An arginine on a loop of the target, flanked by a proline and a glycine, lay where the heavy chain (HC) and light chain (LC) of an antibody Fv met. The target was a YlxR domain-containing protein from Humidesulfovibrio mexicanus. All structures and outcomes described here were computed from models of the interface, and none was measured.

Target sequence: MTTAELATGPVRMCCICRQRRAKAELLRHVRAATGEGFVPDPRGIMPGRGLYVCDQGECRERFLRYGDRRKKR

Starting Fv, numbered sequentially along each chain: VH: QVQLVQSGAEVKKPGSSVKVSCKASGYTFTGSEYNWVRQAPGQGLEWMGWIIPFIDVPYYNPKFKGRVTITADKSTSTAYMELSSLRSEDTAVYYCARVRFNGNYVYWGQGTTVTVSS VL: DIVMTQSPDSLAVSLGERATINCRSSQSVVYSDGNNALEWYQQKPGQPPKLLIYKASNRASGVPDRFSGSGSGTDFTLTISSLQAEDVAVYYCFHLYSEPYTFGGGTKVEIK

A model of the two together, with the target as the first chain:
């Protein structure tokens, strides 16, 4: 892995804090096949629209609660 | 530079346990998944399980259920695999493999030879 | 468990000739968007494995274009279009569709 690949790699936004980060620093999630909740997709290979979450503990924790609120709807 | 350095070779008696370490450098530790794969002498590759340190959740091959524990220590950027109740058939080279999130970059450690003999 | 069956177990091919390795999964490993959760690994003697192909047909970085992957669903092929001396290795298919992930039994490729 070269430094240039790291610098020019794709960028995504954390769905919680809205900060843009290198895609490799974000854990992708997709909606579960049941339609409820989210599953982690670290390889980025599962179909569907992805939600990316950064490694900040607050964002991870908020994301888990975000999924719960959407489930209640 | 991306590196995965595993702990050294071990000779163990049946019934004991072994804990293999895999120290990562070069990228943020929590931006990868870590897989454990073993290979008995002259045999093929066998997936043992993985961990996503980001969420601190391990996943295990049911074949090893009850005997394998996979952990990660974020403070030392190290993944661990512990195999208990060792038998002679657990003699193998044990590999860790690091896969960066959302990519196809797979990095392998050098392997750790574990020999189980009386 | 999804069982990955490779054929042949071994093959000998003359330098510059084509080598073909087959892999069959006991269940489909293709997602609804057409992406296959299927990888090919190369392992040379005394070395850890190396990723060659991901998503059934995409070459990993630094992999020569003589390596190609094809197939979908349950039947997959790794082709080495012109075998080189450095291609002597064991080749494994590997699925990551659902846990547990499993490797094929391997195909040993030798120079004839």

In the starting model this arginine, target Arg43, formed salt bridges with HC Glu33 and LC Glu39 and rested against HC Val99 and LC Leu96. The HC loops covered a largely nonpolar patch around target Leu27, Pro40 and Pro42, while the LC met target Ile45, Met46 and Pro47. Each trial made one swap in the parent sequence, the best design up to that point.

## Trial 1: LC Tyr31

The first swap was LC tyrosine 31 to aspartate, in CDR-L1, where the ring lay against target Ile45, Met46 and Pro47. Relative to the parent sequence, it made the Fv a far poorer predicted binder, and tyrosine was kept. The variant could not be placed reliably on the target. A short, charged side chain was probably a poor substitute for an aromatic face on this nonpolar stretch.

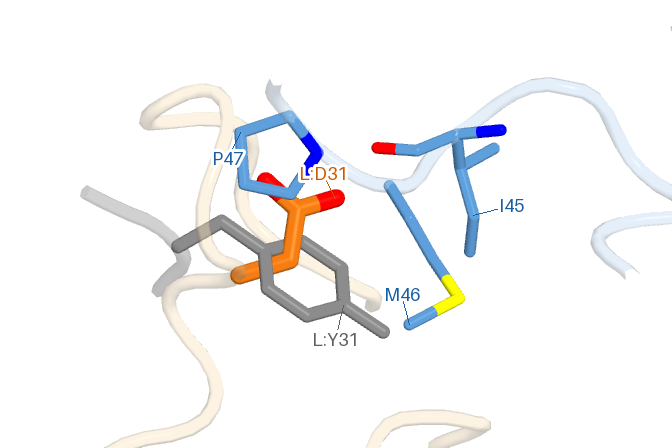
LC tyrosine 31 to aspartate, overlaid on the parent's pose, with the old side chain gray, the new one orange, and target Ile45, Met46 and Pro47 blue. Dashes in these pictures mark polar contacts in a single prediction; only those that persist from model to model count as bonds in the text.

## Trial 2: HC Tyr105

The swap of HC tyrosine 105 to glutamate altered a CDR-H3 residue that had no consistent contact with the target. Predicted binding stayed about level, and the parent sequence stood. Glutamate found no lasting partner either, which suggested that the position lay outside the working interface.

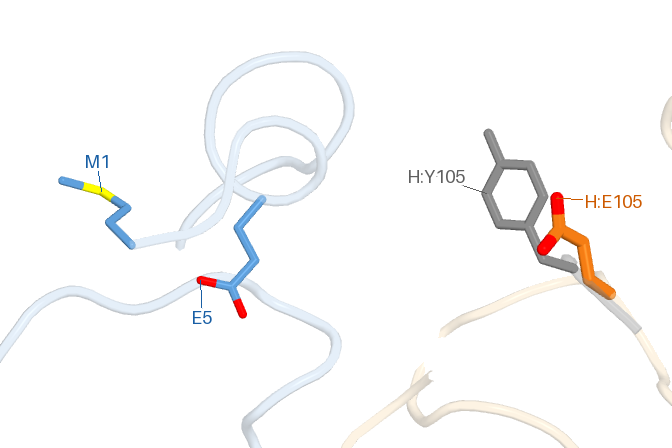
HC tyrosine 105 to glutamate, with target Met1 and Glu5.

## Trial 3: LC Ala37

In CDR-L1, LC alanine 37, which only grazed target Ile45, was changed to methionine. The computed effect on binding, judged against the parent sequence, was a reduction, so alanine remained. No dependable model of the complex emerged. Methionine might have been too long for the available space, but the contacts did not establish a cause.

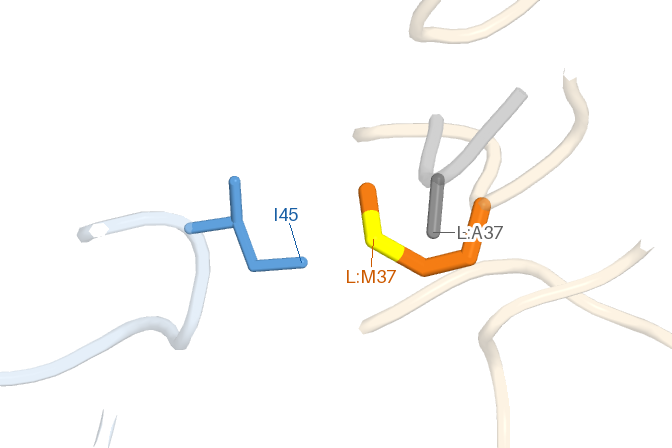
LC alanine 37 to methionine, with target Ile45.

## Trial 4: HC Ile52

The swap of HC isoleucine 52 to phenylalanine enlarged a CDR-H2 side chain seated against target Leu27, Pro40 and Pro42. It made the Fv a poorer predicted binder than the parent sequence and was discarded. The bound arrangement became uncertain. Since both residues are hydrophobic, shape was the likelier problem: a rigid ring may not have fitted where a compact, branched chain did.

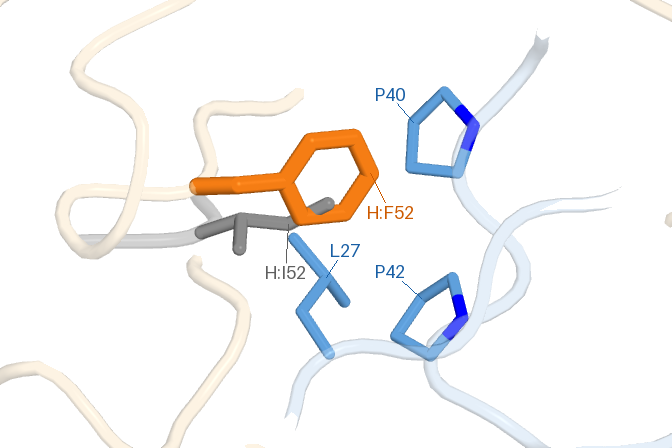
HC isoleucine 52 to phenylalanine, with target Leu27, Pro40 and Pro42.

## Trial 5: HC Thr30

HC threonine 30, a CDR-H1 residue hydrogen-bonded to target Asp55, was changed to asparagine. Modelled binding held roughly steady, and threonine was retained. Asparagine merely brushed Asp55, so the hydrogen bond had apparently been worth little. This is common for polar groups that can bond to water instead.

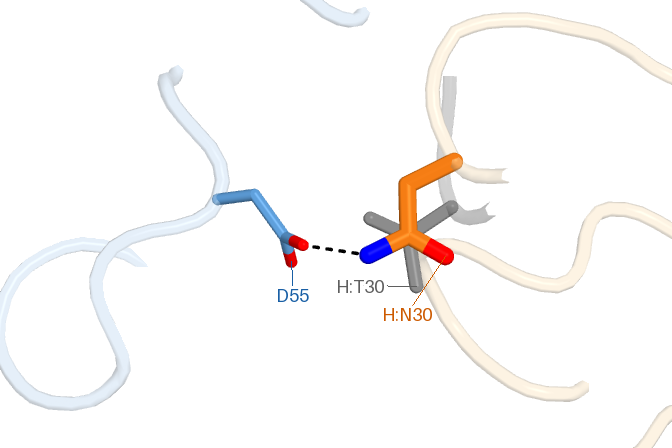
HC threonine 30 to asparagine, with target Asp55.

## Trial 6: HC Gly103

The swap of HC glycine 103 to threonine added a side chain in CDR-H3, at a point in only faint contact with target Arg43. Its predicted effect on binding was an improvement, and the variant became the parent sequence.

Threonine made no more than glancing contact with target Ala24 and Arg43, too little to explain the gain. One possibility was that a beta-branched residue, with fewer backbone conformations than glycine, steadied the loop carrying HC Phe101 and Asn102.

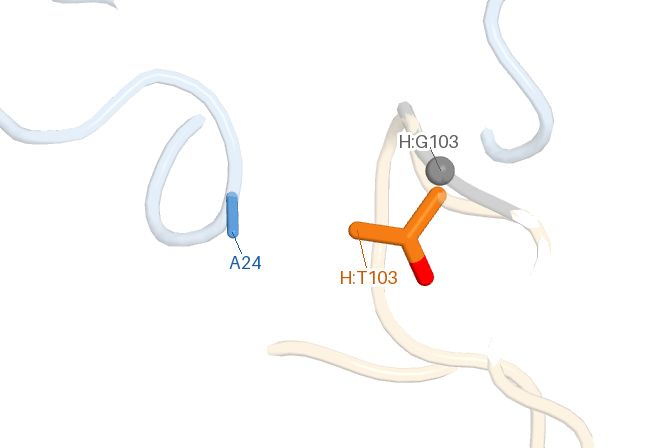
HC glycine 103 to threonine, with target Ala24.

## Trial 7: HC Asn102

Next came HC asparagine 102 to proline. This CDR-H3 asparagine leaned on target Lys23 and hydrogen-bonded to the backbone of Lys23 and Leu26, while its own backbone bonded to that of target Pro42. Relative to the parent sequence, the swap gave a much poorer predicted binder and was rejected.

The models settled on no trustworthy pose. Proline has neither a side-chain amide nor a backbone NH, and its ring restricts the main chain, so it probably could not sustain the hydrogen-bond network.

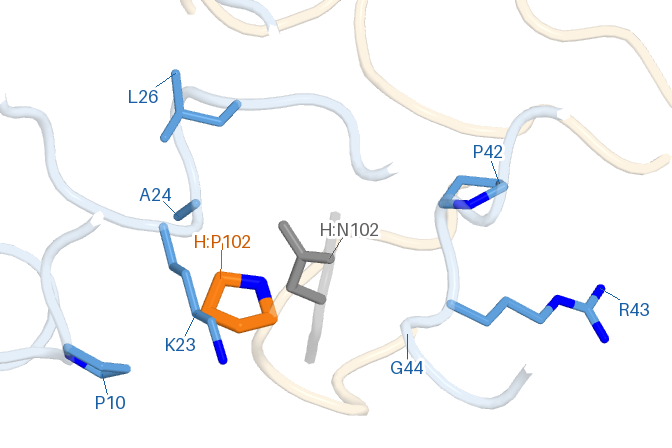
HC asparagine 102 to proline, with target residues including Lys23, Leu26 and Pro42.

## Trial 8: LC Asp33

LC aspartate 33, which rested on target Pro47 from CDR-L1, was changed to tyrosine. Predicted binding dropped, and aspartate stayed. Aromatic rings often stack on proline, but this one made no persistent target contact. A hydrogen bond appeared between LC Asn35 and the backbone of target Ile45, apparently without making up for what was lost.

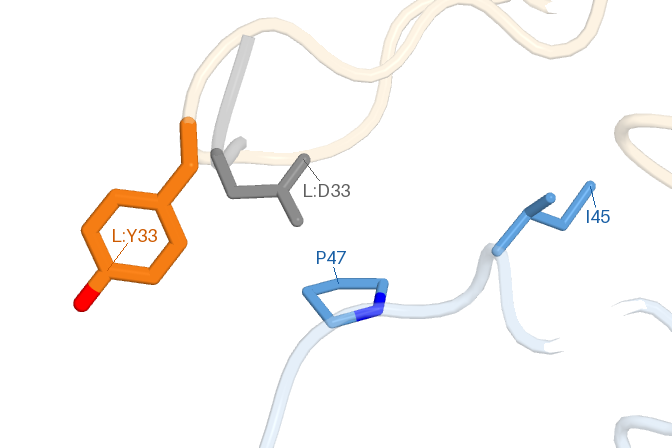
LC aspartate 33 to tyrosine, with target Ile45 and Pro47.

## Trial 9: HC Tyr105

The swap of HC tyrosine 105 to alanine removed a CDR-H3 ring that still had no regular partner on the target. Judged against the parent sequence, the computed effect on binding was about neutral, and the swap was not adopted. Alanine also stayed clear of the target, consistent with the ring contributing little to recognition.

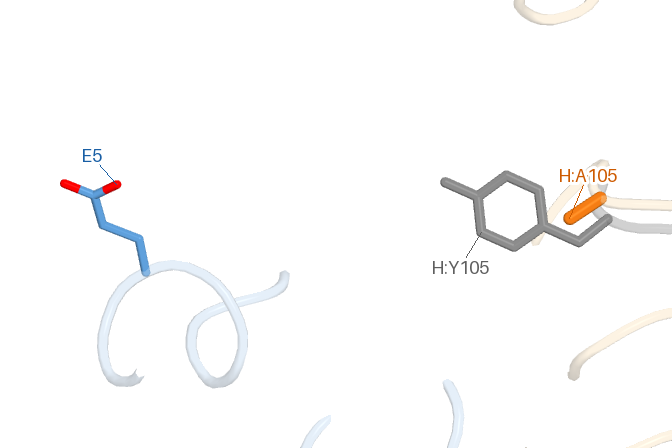
HC tyrosine 105 to alanine, with target Glu5.

## Trial 10: HC Ile52

HC isoleucine 52 to phenylalanine was tried again, now alongside HC Thr103, with the isoleucine still against target Leu27, Pro40 and Pro42. The swap made the Fv a far poorer predicted binder than its parent sequence, and isoleucine was kept. Again no reliable complex was obtained. A loss in both backgrounds supported the inference that this patch had little room for a ring at position 52.

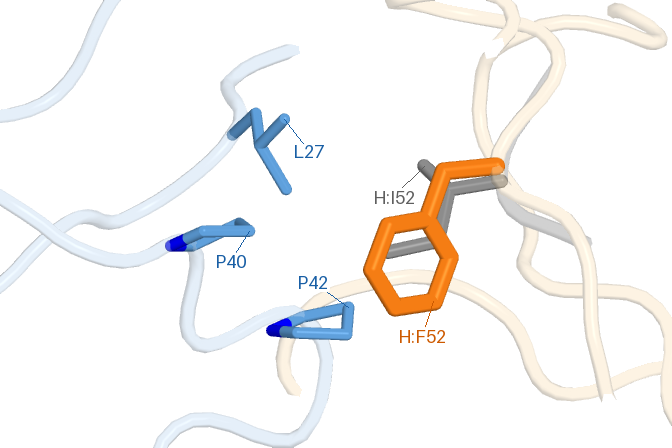
HC isoleucine 52 to phenylalanine, with target Leu27, Pro40 and Pro42.

## Trial 11: HC Phe101

The swap of HC phenylalanine 101 to tryptophan widened a CDR-H3 ring nestled among target Ala24, Leu26, Leu27 and Pro42. Modelled binding fell, leaving the parent sequence unchanged. Tryptophan kept the leucine and proline contacts but exchanged Ala24 for target Glu25. The larger indole may have sat less snugly, with its edge displaced toward a charged neighbour.

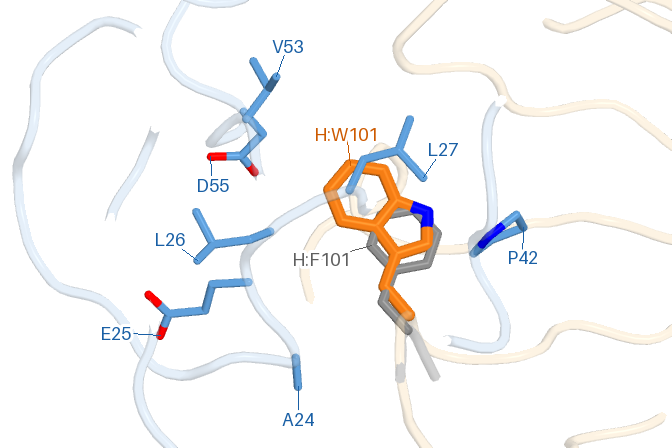
HC phenylalanine 101 to tryptophan, with target residues including Ala24, Glu25, Leu26, Leu27 and Pro42.

## Trial 12: HC Ile55

HC isoleucine 55, in CDR-H2, touched target Pro40 in the parent model and was changed to leucine. The predicted effect on binding was essentially neutral, and isoleucine remained. Leucine reached target Leu27 as well as Pro40, but HC Ile52 lost its own contact with Leu27. Nonpolar packing seemed to have been redistributed without a net gain.

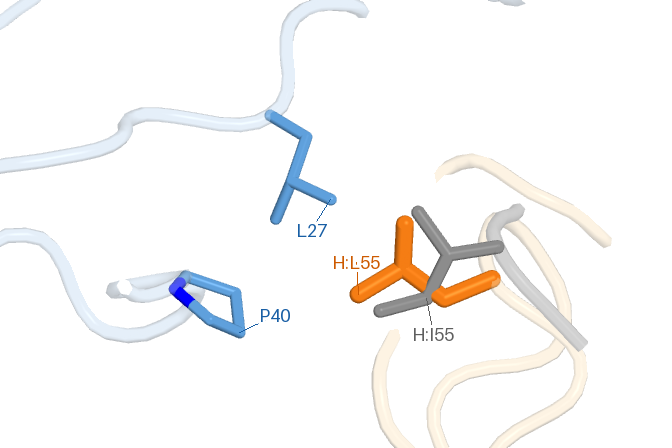
HC isoleucine 55 to leucine, with target Leu27 and Pro40.

## Trial 13: HC Glu33

In CDR-H1, HC glutamate 33 was changed to methionine. The glutamate lay against target Pro42 and Arg43, although the current parent model no longer showed its salt bridge. Relative to the parent sequence, the swap made the Fv a better predicted binder, and it was carried forward.

Methionine touched the same residues, while HC Trp50 lost contact with Pro42. Burying a carboxylate without a firm ion pair is costly, and a neutral chain could probably cover the proline ring and the arginine's aliphatic stem without that penalty.

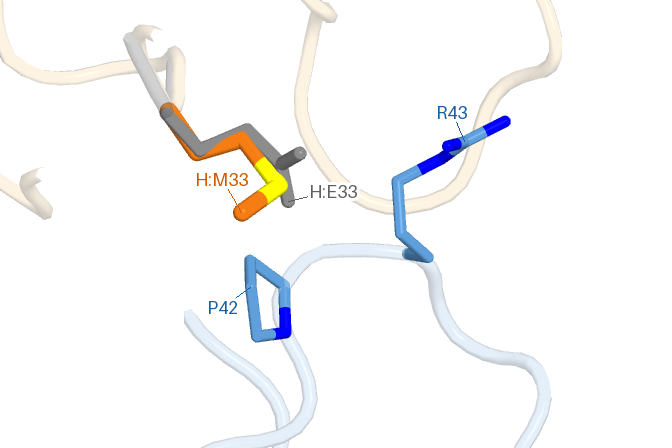
HC glutamate 33 to methionine, with target Pro42 and Arg43.

## Trial 14: HC Tyr105

The swap of HC tyrosine 105 to serine returned to the CDR-H3 position that lacked a steady target contact. Computed binding stayed near that of the parent sequence, which was retained. Serine was likewise unengaged. Acidic, small nonpolar and small polar replacements had now behaved alike, as expected of a side chain with little part in the interface.

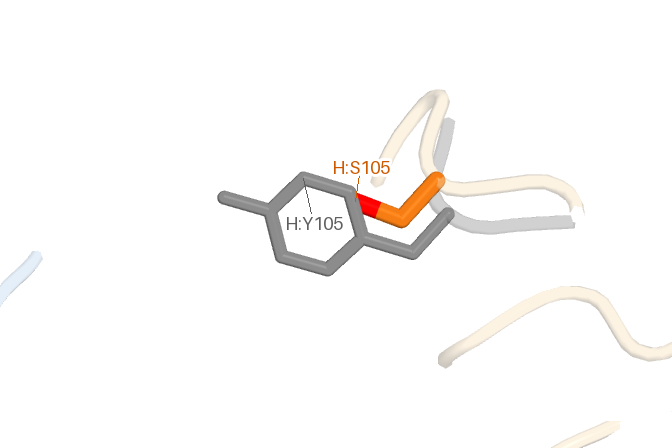
HC tyrosine 105 to serine, with no target residue near enough to be drawn.

## Trial 15: HC Asn102

HC asparagine 102, still bonded from CDR-H3 to the backbone of target Lys23, Leu26 and Pro42, was changed to valine. The predicted effect on binding was a large reduction, and asparagine was kept.

Valine lay against target Lys23 and Gly44 and preserved the main-chain bond to Pro42. The bonds to Lys23 and Leu26 disappeared, as did a contact between HC Arg100 and target Ala24. Together with the proline result, this pointed to the side-chain amide as the important feature, since a hydrocarbon cannot satisfy the polar backbone groups it covers.

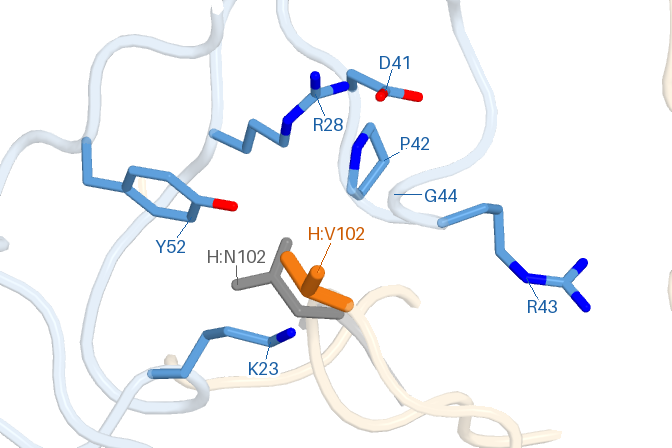
HC asparagine 102 to valine, with target residues including Lys23, Pro42 and Gly44.

## Trial 16: HC Met33

The swap of HC methionine 33 to isoleucine put a branched chain at the CDR-H1 position adjoining target Pro42 and Arg43. It made the Fv a roughly equivalent predicted binder, and methionine stayed. Isoleucine held both contacts, though HC Arg100 parted from target Ala24. Nonpolar character appeared to matter more here than exact shape.

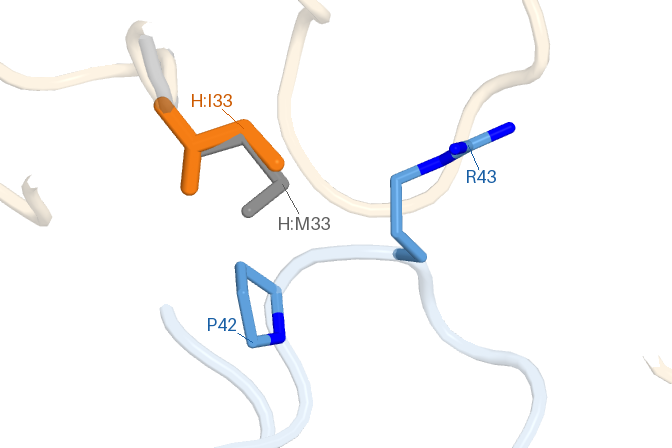
HC methionine 33 to isoleucine, with target Pro42 and Arg43.

## Trial 17: HC Arg100

The swap of HC arginine 100 to glutamate reversed the charge of a CDR-H3 residue resting on target Ala24. Predicted binding remained about level, and arginine was retained. Glutamate only skimmed target Pro42, but HC Thr30 now met Ala24, and HC Gly31 formed a main-chain hydrogen bond with it. These contacts may have offset the loss, or the arginine's contact may have mattered little.

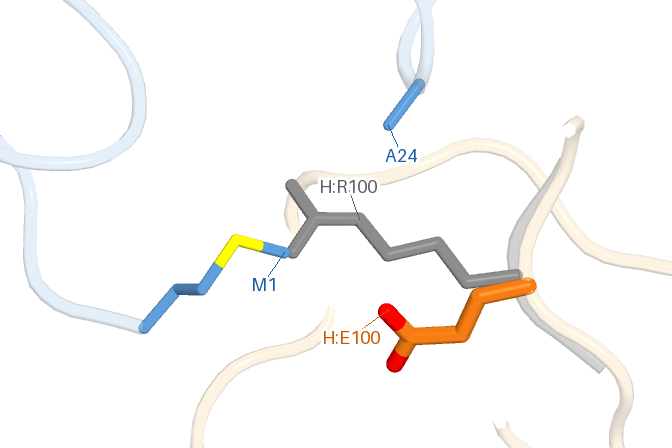
HC arginine 100 to glutamate, with target Met1 and Ala24.

## Trial 18: HC Gly31

HC glycine 31, in CDR-H1, scarcely reached target Ala24 and was changed to phenylalanine. Judged against the parent sequence, the computed effect on binding was an improvement, and the swap was kept.

The ring lay against target Glu25 and Asp55, while HC Arg100 lost its contact with Ala24. Both new partners were acidic, but their methylene groups offered some nonpolar surface. Phenylalanine probably helped by covering an area that glycine had left open.

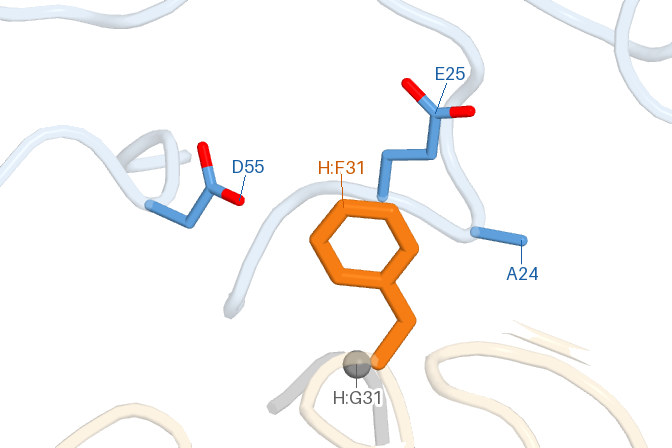
HC glycine 31 to phenylalanine, with target Ala24, Glu25 and Asp55.

## The resulting design

The best design combined HC glycine 103 to threonine, HC glutamate 33 to methionine and HC glycine 31 to phenylalanine, with the LC unchanged. It was predicted to bind far better than the starting Fv, and its interface was modelled with confidence.

Final Fv: VH: QVQLVQSGAEVKKPGSSVKVSCKASGYTFTFSMYNWVRQAPGQGLEWMGWIIPFIDVPYYNPKFKGRVTITADKSTSTAYMELSSLRSEDTAVYYCARVRFNTNYVYWGQGTTVTVSS VL: DIVMTQSPDSLAVSLGERATINCRSSQSVVYSDGNNALEWYQQKPGQPPKLLIYKASNRASGVPDRFSGSGSGTDFTLTISSLQAEDVAVYYCFHLYSEPYTFGGGTKVEIK

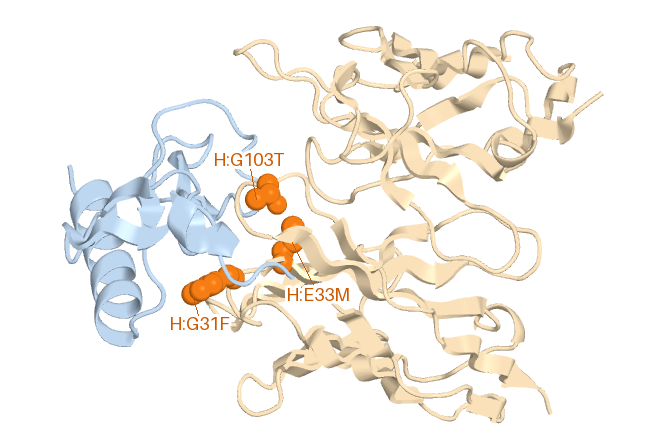
The whole final complex, with the target pale blue, the Fv pale orange and the side chains that differ from the start as orange spheres.

## What the target asked of a binder

The predictions favored closely fitted hydrophobic residues around target Leu27 and Pro42, with isoleucine at HC 52, phenylalanine at HC 101 and either isoleucine or leucine at HC 55. They also favored asparagine at HC 102 to bond with the target backbone, and tyrosine at LC 31 to cover target Ile45 through Pro47. Beside target Arg43, which kept its salt bridge to LC Glu39, methionine or isoleucine suited HC 33. Phenylalanine at HC 31 and threonine at HC 103 were each preferred to glycine, whereas the swaps tried at HC 30, 100 and 105 made little difference.

The changes to avoid, by the same predictions, were removing the amide at HC 102, trading the ring at LC 31 for a small acid, and adding bulk at HC 52, HC 101, LC 33 or LC 37.